The target is a DUF4402 domain-containing protein from Azospirillum: MNAVKAGHFSFNNVASNNTSLEIISPSANIAGAIVRTAVLNLYGAGVVYLITGTSAPGAIGTGTSVLSSHYAPQASGMVIPYSIELPPGKGLWLRPEGTPAGGGIHVTYDLYSA

The starting binder is an antibody Fv: VH: EVQLVESGGGLVQPGGSLRLSCAASGFDVFNYDIHWVRQSPGKGLEWVARILPKLDLIRYADSVKGRFTISADTSKNTAYLQMNSLRAEDTAIYYCSRGSDGPDNALAYWGQGTLVTVSS VL: DIQMTQSPILLSASVGDRVTITCRASQDIGNWLAWYQQRTNGSPRLLIYSASKLQSGVPSRFSGSRSGTDFTLTISSLQPEDIADYYCQQSENNPWTFGAGTKVEIK

This is the structural model for those sequences.
Amino acid sequence: MNAVKAGHFSFNNVASNNTSLEIISPSANIAGAIVRTAVLNLYGAGVVYLITGTSAPGAIGTGTSVLSSHYAPQASGMVIPYSIELPPGKGLWLRPEGTPAGGGIHVTYDLYSA
Amino acid sequence: EVQLVESGGGLVQPGGSLRLSCAASGFDVFNYDIHWVRQSPGKGLEWVARILPKLDLIRYADSVKGRFTISADTSKNTAYLQMNSLRAEDTAIYYCSRGSDGPDNALAYWGQGTLVTVSS
Amino acid sequence: DIQMTQSPILLSASVGDRVTITCRASQDIGNWLAWYQQRTNGSPRLLIYSASKLQSGVPSRFSGSRSGTDFTLTISSLQPEDIADYYCQQSENNPWTFGAGTKVEIK
């Protein structure tokens, strides 16, 4: 198991059910970004999605770029065991669905310079 | 040339069961959000259920939860709606529809519909 | 569930008239609203997606707009082939919900 470099920026927040929480805005990602560490939390039964795109997502569907998801019958967390590079202009969102208690995320990331 | 063809509608008694099929062509059912939407006489459109197989995503309208089951057979490129414990208010034309490629989830493709009549 | 309140229920207009149909969401849905046309004995046809974007193959006399939770479908110059039922639909949250519909007729 290799040590993981934490990103320069950190983001820690919660999202209500059926709400898309913005982690990295598309406009902040001018030259590319890398998610260094990420933990997705469910606060009850349901699913939480990690999503990328050029705009805030609505409900999950065919056109949703889902990077990862955590589906569980009770409150729990999931570690994403790898870094994720985002092309320039792509943002990052967390969206809990089917989970009245909502979800949360802990992320560190870097933004590349132009 | 995306096409969706519904079949399996008919007349059924209350409490009965029926299975609708949605044969898809021009795309792989595994990758796309397939919806069932119904339209009753004198009423508007009502969303019933959806499946997106690549994400194991299935959702139902509250009015059909526990009675209807949506599924897909990717080897046949077909989606199904198993309808159990049918009620008179389930009488409708049932459309199969495919979601868009984009984040908007608009229903860009529709079949011709299949009529389900639930009558004592 | 998000309720979509559509008005009017029935709209009578003359050929060439500007026609406006409105739809109000019971909560914020962003731009995740679509408009559909359904002619007699036909399947629904997508006209507008993302509140204001015109679907390919739809005449440019159709347009959509948003102000907060109020959404509008406009037909700039009503044509005889526009006789149909029209529905709005939100796709922000499951379940997807439709407006009750607007019947458009010529007279």

The site centers on a target loop running from Ala56 to Gly63, with Asn18 and the strand residues Tyr49, Arg95 and Glu97 nearby. Binder residues are labeled VH or VL, and unlabeled residues belong to the target. Numbering is sequential along each chain and follows no antibody scheme. All structures and outcomes here are computed predictions, with no measurement of binding behind them. Each design is made from, and compared with, the best so far, called the incumbent.

The first design combines VH Asn31→Tyr, VH Asn105→Asp and VL Glu92→Tyr. VH Asn31 grazes Thr62, and VH Asn105 hydrogen-bonds to the Ala59 backbone. VL Glu92 bonds through its backbone to Ala59 and Arg95, and forms a salt bridge with the latter. Together the substitutions are expected to hurt greatly. No reliable pose emerges, so the cause is uncertain, although aspartate lacks the hydrogen-bond donor that VH Asn105 offers.

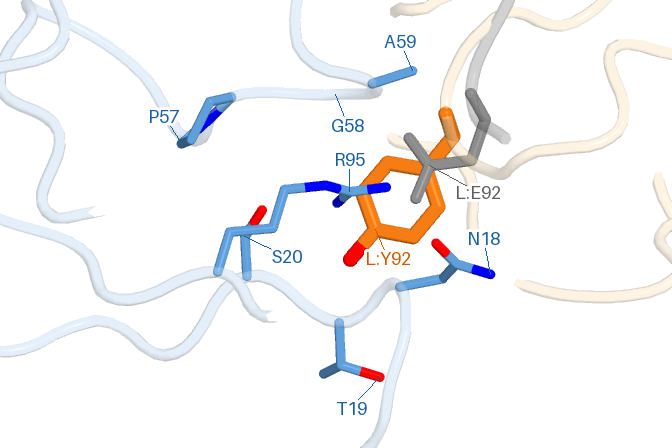
VL Glu92→Tyr, old side chain gray and new orange, with target residues including Gly58, Ala59 and Arg95 in blue. Only one of the repeated predictions is pictured each time, with dashes for its possible hydrogen bonds; some don't hold up in repeat predictions, and the text doesn't count them.

VH Asp33→Glu and VH Arg59→Thr alter, respectively, a residue whose backbone bonds to Thr62 and one that pairs with Glu97. This design is predicted to bind far more weakly. It cannot be placed on the target with confidence, and neither substitution can be singled out.

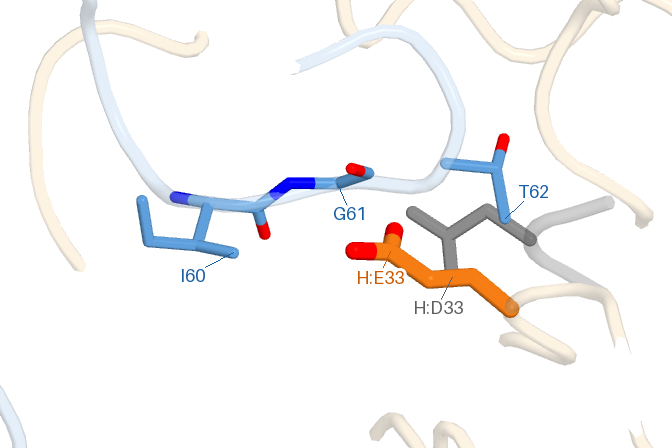
VH Asp33→Glu beside target Ile60, Gly61 and Thr62.

VL Trp32→Phe shrinks a CDR-L1 ring that lies against Pro57 and Gly58. The substitution is expected to enhance affinity, and the design becomes the incumbent. Phenylalanine keeps the same packing partners, although VL Asn93 loses a hydrogen bond to Arg95. The smaller ring may fit this stretch of loop more easily, but the contacts do not establish why it gains.

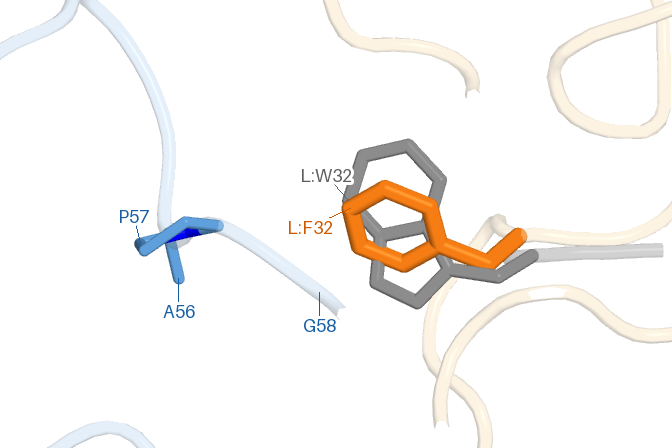
VL Trp32→Phe beside target Ala56, Pro57 and Gly58.

VL Glu92→Asp shortens the acidic side chain that reaches Arg95. Predicted affinity is about the same, and the incumbent stays. The salt bridge disappears while the backbone bonds to Ala59 and Arg95 persist, suggesting that the charge pair contributes little.

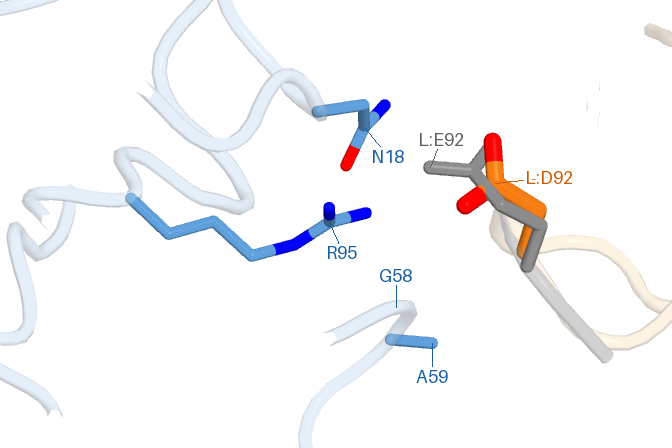
VL Glu92→Asp with target Asn18, Gly58, Ala59 and Arg95.

VH Tyr32→Ser removes a CDR-H1 ring that rests on Thr62. Weaker binding is predicted. Serine scarcely reaches the threonine, and VH Asp33 and VH Lys54 lose their hydrogen bonds to it, though the VH Ser100 backbone gains one. The ring probably helps hold Thr62 where its polar partners can meet it.

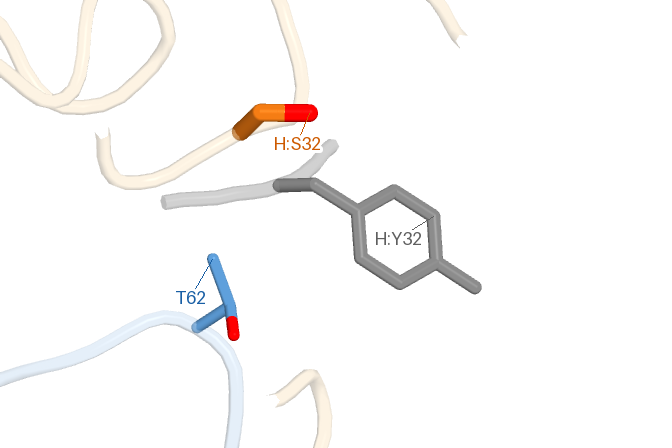
VH Tyr32→Ser beside target Thr62.

The next design joins VH Tyr32→Phe, VH Leu55→Phe and VH Arg59→Ser. The tyrosine covers Thr62, the leucine brushes Ile60 and Val66, and the arginine pairs with Glu97. The combination is expected to reduce affinity. VH Phe32 still covers Thr62, VH Phe55 packs against Ile60 and Val66, and VH Asp33 adds hydrogen bonding to Thr62, while VH Ser59 makes no lasting contact. Added contacts evidently need not improve a design, and the source of the loss is unresolved.

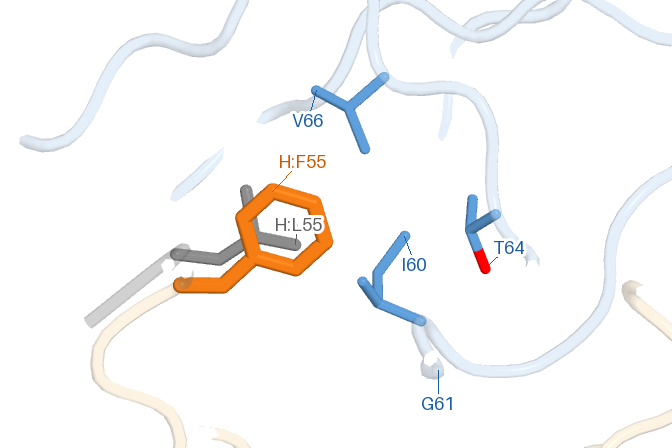
VH Leu55→Phe with target Ile60, Gly61, Thr64 and Val66.

VH Arg59→His replaces the partner of Glu97, and VL Trp96→Phe trims a CDR-L3 ring that sits on Ala59. The pair is expected to help, and both substitutions pass into the new incumbent. Histidine only skims Glu97, while phenylalanine maintains the packing on Ala59. The salt bridge appears dispensable in this setting, but the contacts do not reveal which change brings the gain.

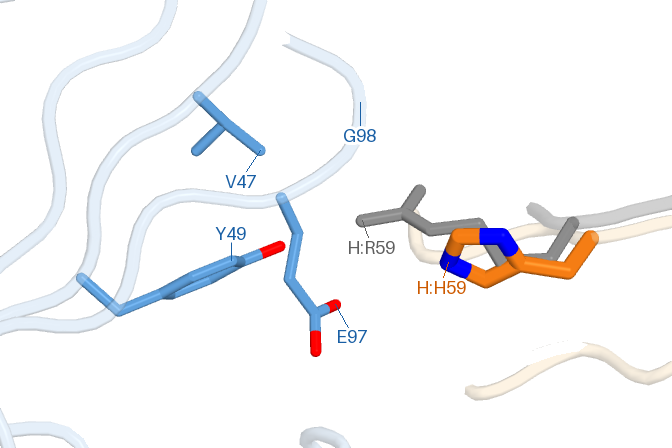
VH Arg59→His with target Val47, Tyr49, Glu97 and Gly98.

VH Asp101→Glu lengthens a CDR-H3 side chain in marginal contact with Gly63. It is expected to make little difference and is not retained. Glutamate is just as peripheral, which probably explains the indifference.

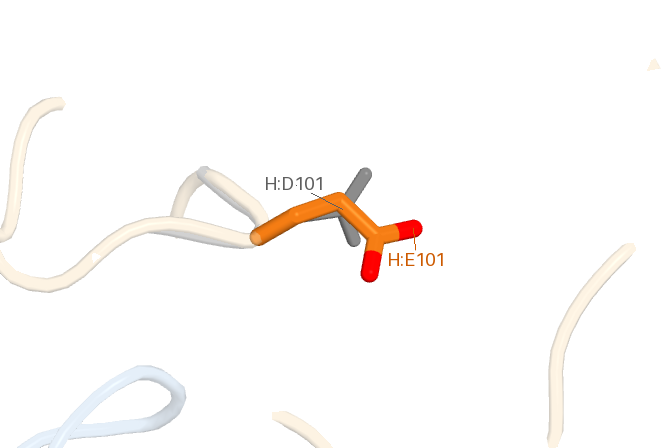
VH Asp101→Glu, with no target residue near enough to draw.

VH Leu52→Glu and VL Asn93→Tyr change residues that lie against Gly61 and Asn18, respectively. A large drop in affinity is predicted, and there is no dependable pose to inspect. A carboxylate pressed against glycine could shed water without finding a partner, or the tyrosine could crowd its neighbors, but both ideas are conjecture.

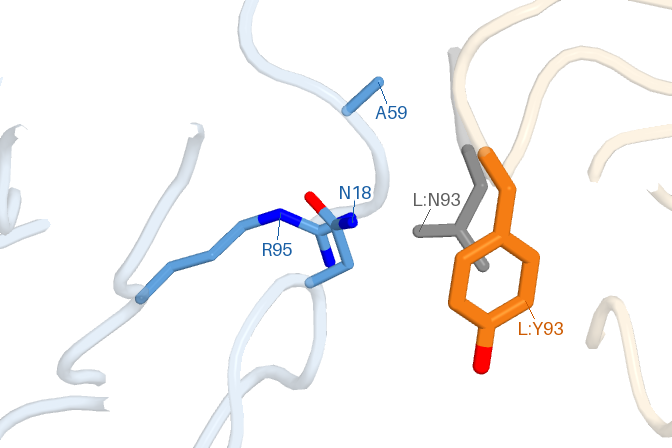
VL Asn93→Tyr, overlaid on the incumbent's pose, with target Asn18, Ala59 and Arg95.

Another design brings together VH Asp101→Glu, VL Ser91→Asp and VL Glu92→Tyr. VH Asp101 and VL Ser91 lightly touch Gly63 and Ala59, respectively, while VL Glu92 makes its backbone bonds and the salt bridge to Arg95. This design is predicted to bind more tightly and becomes the incumbent. VL Tyr92 gives up the salt bridge, preserves the backbone bonds and packs onto Gly58, whereas the new acidic residues make only glancing contact. Glycine leaves its backbone open to a flat ring, so the tyrosine is a plausible contributor, though it is not tested alone. Its presence in the first design evidently does not mean that the site rejects it.

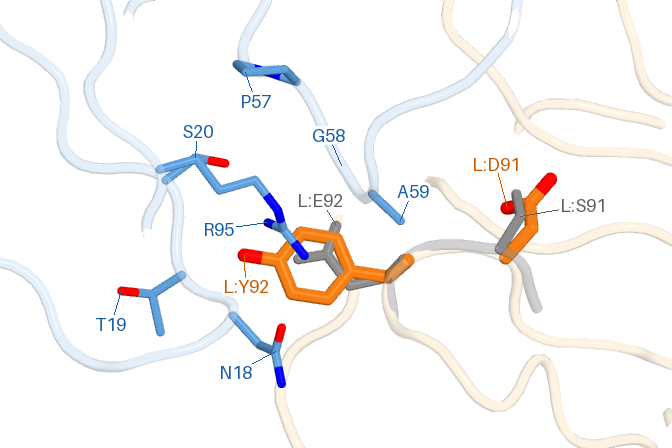
VL Glu92→Tyr and VL Ser91→Asp with target residues including Pro57, Gly58, Ala59 and Arg95.

VH Ser100→Thr adds a methyl group to a residue at the fringe of Thr62 and Gly63. Expected affinity is essentially unchanged, so the incumbent stands. Threonine merely brushes Thr62, apparently finding nothing more to grip.

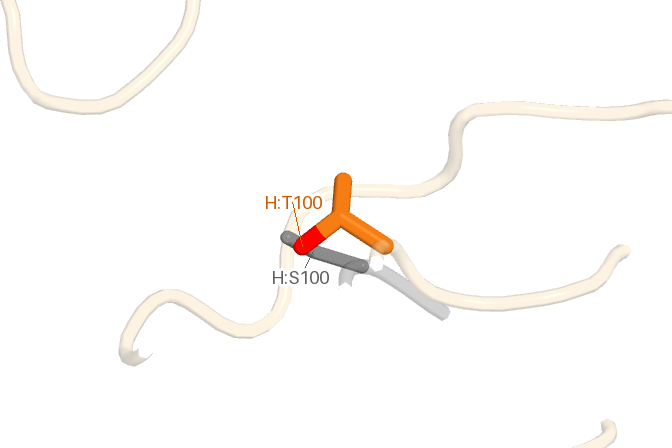
VH Ser100→Thr, with no target residue within drawing range.

VH Lys54→His and VL Phe32→Tyr alter a hydrogen-bond donor to the Thr62 backbone and the ring on Pro57 and Gly58. These substitutions are expected to hurt. Histidine has no stable contact, while tyrosine keeps the packing and bonds to the backbone of Ala56 and Gly58. Losing the lysine's reach may outweigh those bonds, or burying the hydroxyl may cost more than it returns.

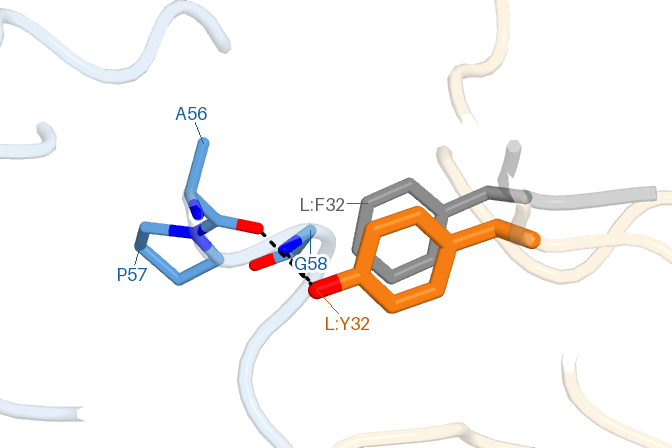
VL Phe32→Tyr beside target Ala56, Pro57 and Gly58.

VH Leu57→Trp enlarges a CDR-H2 side chain that leans on Ile60. The design is predicted to bind more weakly. Tryptophan still meets Ile60 and adds both packing and a hydrogen bond with Tyr49, so the contacts leave the loss unexplained. Its bulk may be awkward to accommodate.

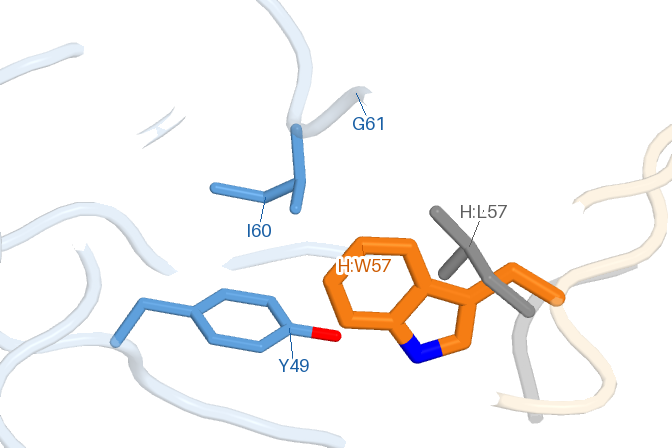
VH Leu57→Trp with target Tyr49, Ile60 and Gly61.

VH Tyr32→Arg comes next, with VL Asn93→Asp and VL Asn94→Ser. In the incumbent, VH Tyr32 covers Thr62, VL Asn93 lies against Asn18 and again bonds to Arg95, and VL Asn94 grazes Ala59. The set is expected to reduce affinity sharply. VH Arg32 still packs against Thr62, VL Asp93 keeps Asn18 and forms a salt bridge with Arg95, and VL Ser94 loses steady contact. These modest differences do not account for so large a loss, but the new charge pair does not prevent it.

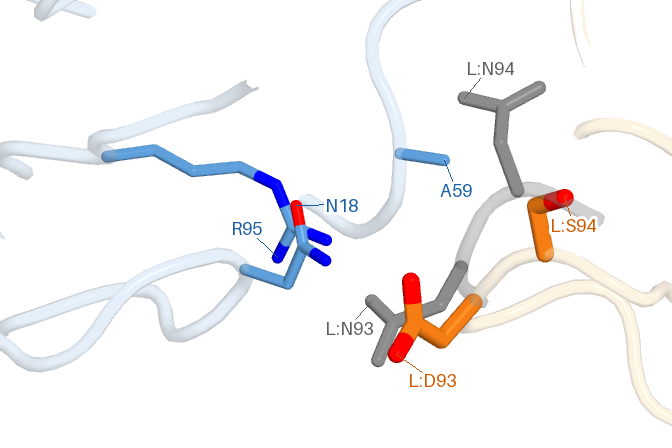
VL Asn93→Asp and VL Asn94→Ser with target Asn18, Ala59 and Arg95.

VH Tyr32→Arg is then combined with VH Leu57→Ile and VH Ser100→Tyr. The original residues, in turn, cover Thr62, rest on Ile60, and skim Thr62 and Gly63. The prediction is for weaker binding. Arginine and isoleucine retain the packing partners, and VH Tyr100 hardly meets Thr62. Arginine may be a poor substitute for the ring at VH position 32, though neither design containing it isolates that effect.

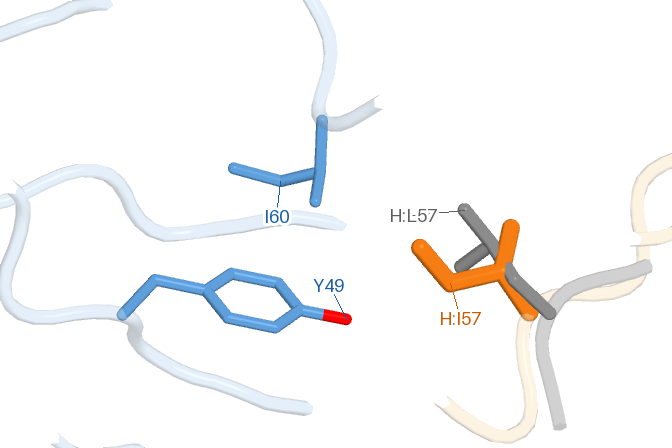
VH Leu57→Ile beside target Tyr49 and Ile60.

VH Asp33→Glu and VH Leu52→Lys change the residue whose backbone bonds to Thr62 and the leucine over Gly61. They are expected to hurt severely. Glutamate now lies against Gly61 and loses the Thr62 bond, lysine only grazes Gly61 and Thr62, and VL Phe32 picks up contact with Ala56. This may reflect a less favorable seating of the loop. Both VH positions also figure in earlier large losses, always alongside another substitution.

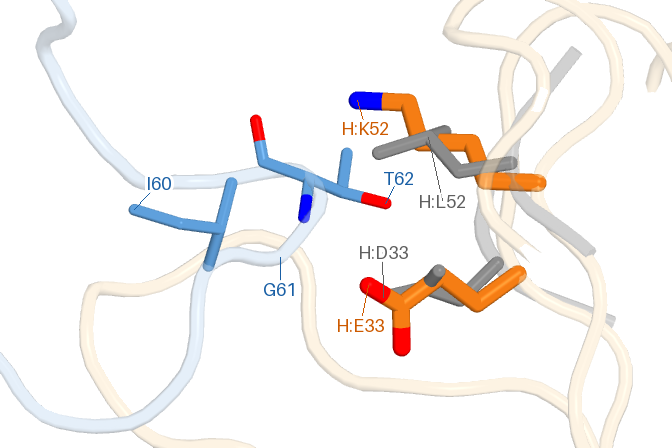
VH Asp33→Glu and VH Leu52→Lys with target Ile60, Gly61 and Thr62.

VH Pro53→Ser accompanies two reversions, VH His59→Arg and VL Asp91→Ser. The proline has no persistent target contact, the histidine skims Glu97, and the aspartate brushes Ala59. Binding is predicted to stay about level, and the incumbent remains. Arginine restores the salt bridge to Glu97, while each serine engages the target as little as its predecessor. Unless opposing effects cancel, neither that bridge nor the charge at VL position 91 matters much.

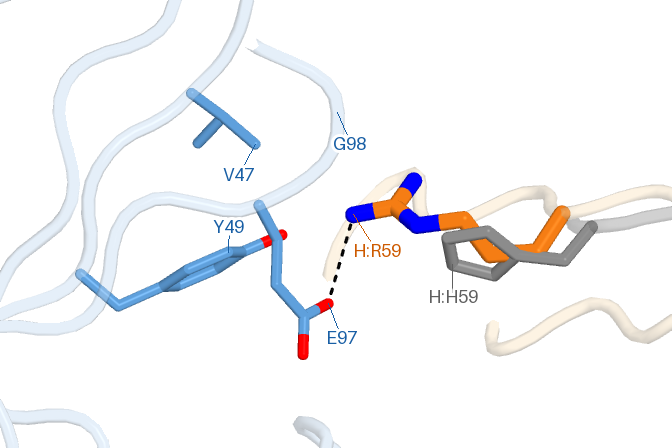
VH His59→Arg with target Val47, Tyr49, Glu97 and Gly98.

The best design overall carries VH Arg59→His, VH Asp101→Glu, VL Trp32→Phe, VL Ser91→Asp, VL Glu92→Tyr and VL Trp96→Phe. It is predicted to bind far more tightly than the starting Fv, and its interface is modeled with confidence.

Its sequence is: VH: EVQLVESGGGLVQPGGSLRLSCAASGFDVFNYDIHWVRQSPGKGLEWVARILPKLDLIHYADSVKGRFTISADTSKNTAYLQMNSLRAEDTAIYYCSRGSEGPDNALAYWGQGTLVTVSS VL: DIQMTQSPILLSASVGDRVTITCRASQDIGNFLAWYQQRTNGSPRLLIYSASKLQSGVPSRFSGSRSGTDFTLTISSLQPEDIADYYCQQDYNNPFTFGAGTKVEIK

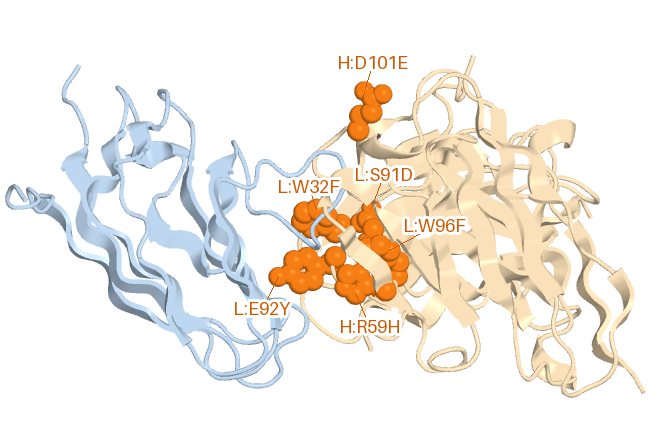
The final complex, target pale blue and binder pale orange, with side chains that differ from the start shown as orange spheres.

The predictions favor a binder that covers the target loop from Pro57 to Thr62 with well-sized side chains and hydrogen-bonds to its backbone. In VL, that means phenylalanine at position 32 against Pro57 and Gly58, the only gain traced to a single substitution. VL Tyr92 on Gly58 and VL Phe96 on Ala59 belong to favored combinations. The backbone of VL position 92 holds Ala59 and Arg95, and the small, neutral VL Asn93 meets Asn18 and Arg95.

In VH, the favored arrangement keeps a tyrosine at position 32 on Thr62, and leucines at positions 52 and 57 on Gly61 and Ile60. VH Arg50, VH Lys54 and VH Asn105 supply hydrogen bonds to the loop's backbone, while the backbone of VH Asp33 holds Thr62.

The predictions disfavor serine at VH position 32 and tryptophan at VH position 57. Less certainly, because the evidence comes from combinations, they also disfavor a charge at VH position 52, glutamate at VH position 33, arginine at VH position 32 and replacement of VL Asn93. Salt bridges to Arg95 and Glu97 bring no evident predicted benefit, so a close fit to the loop takes priority.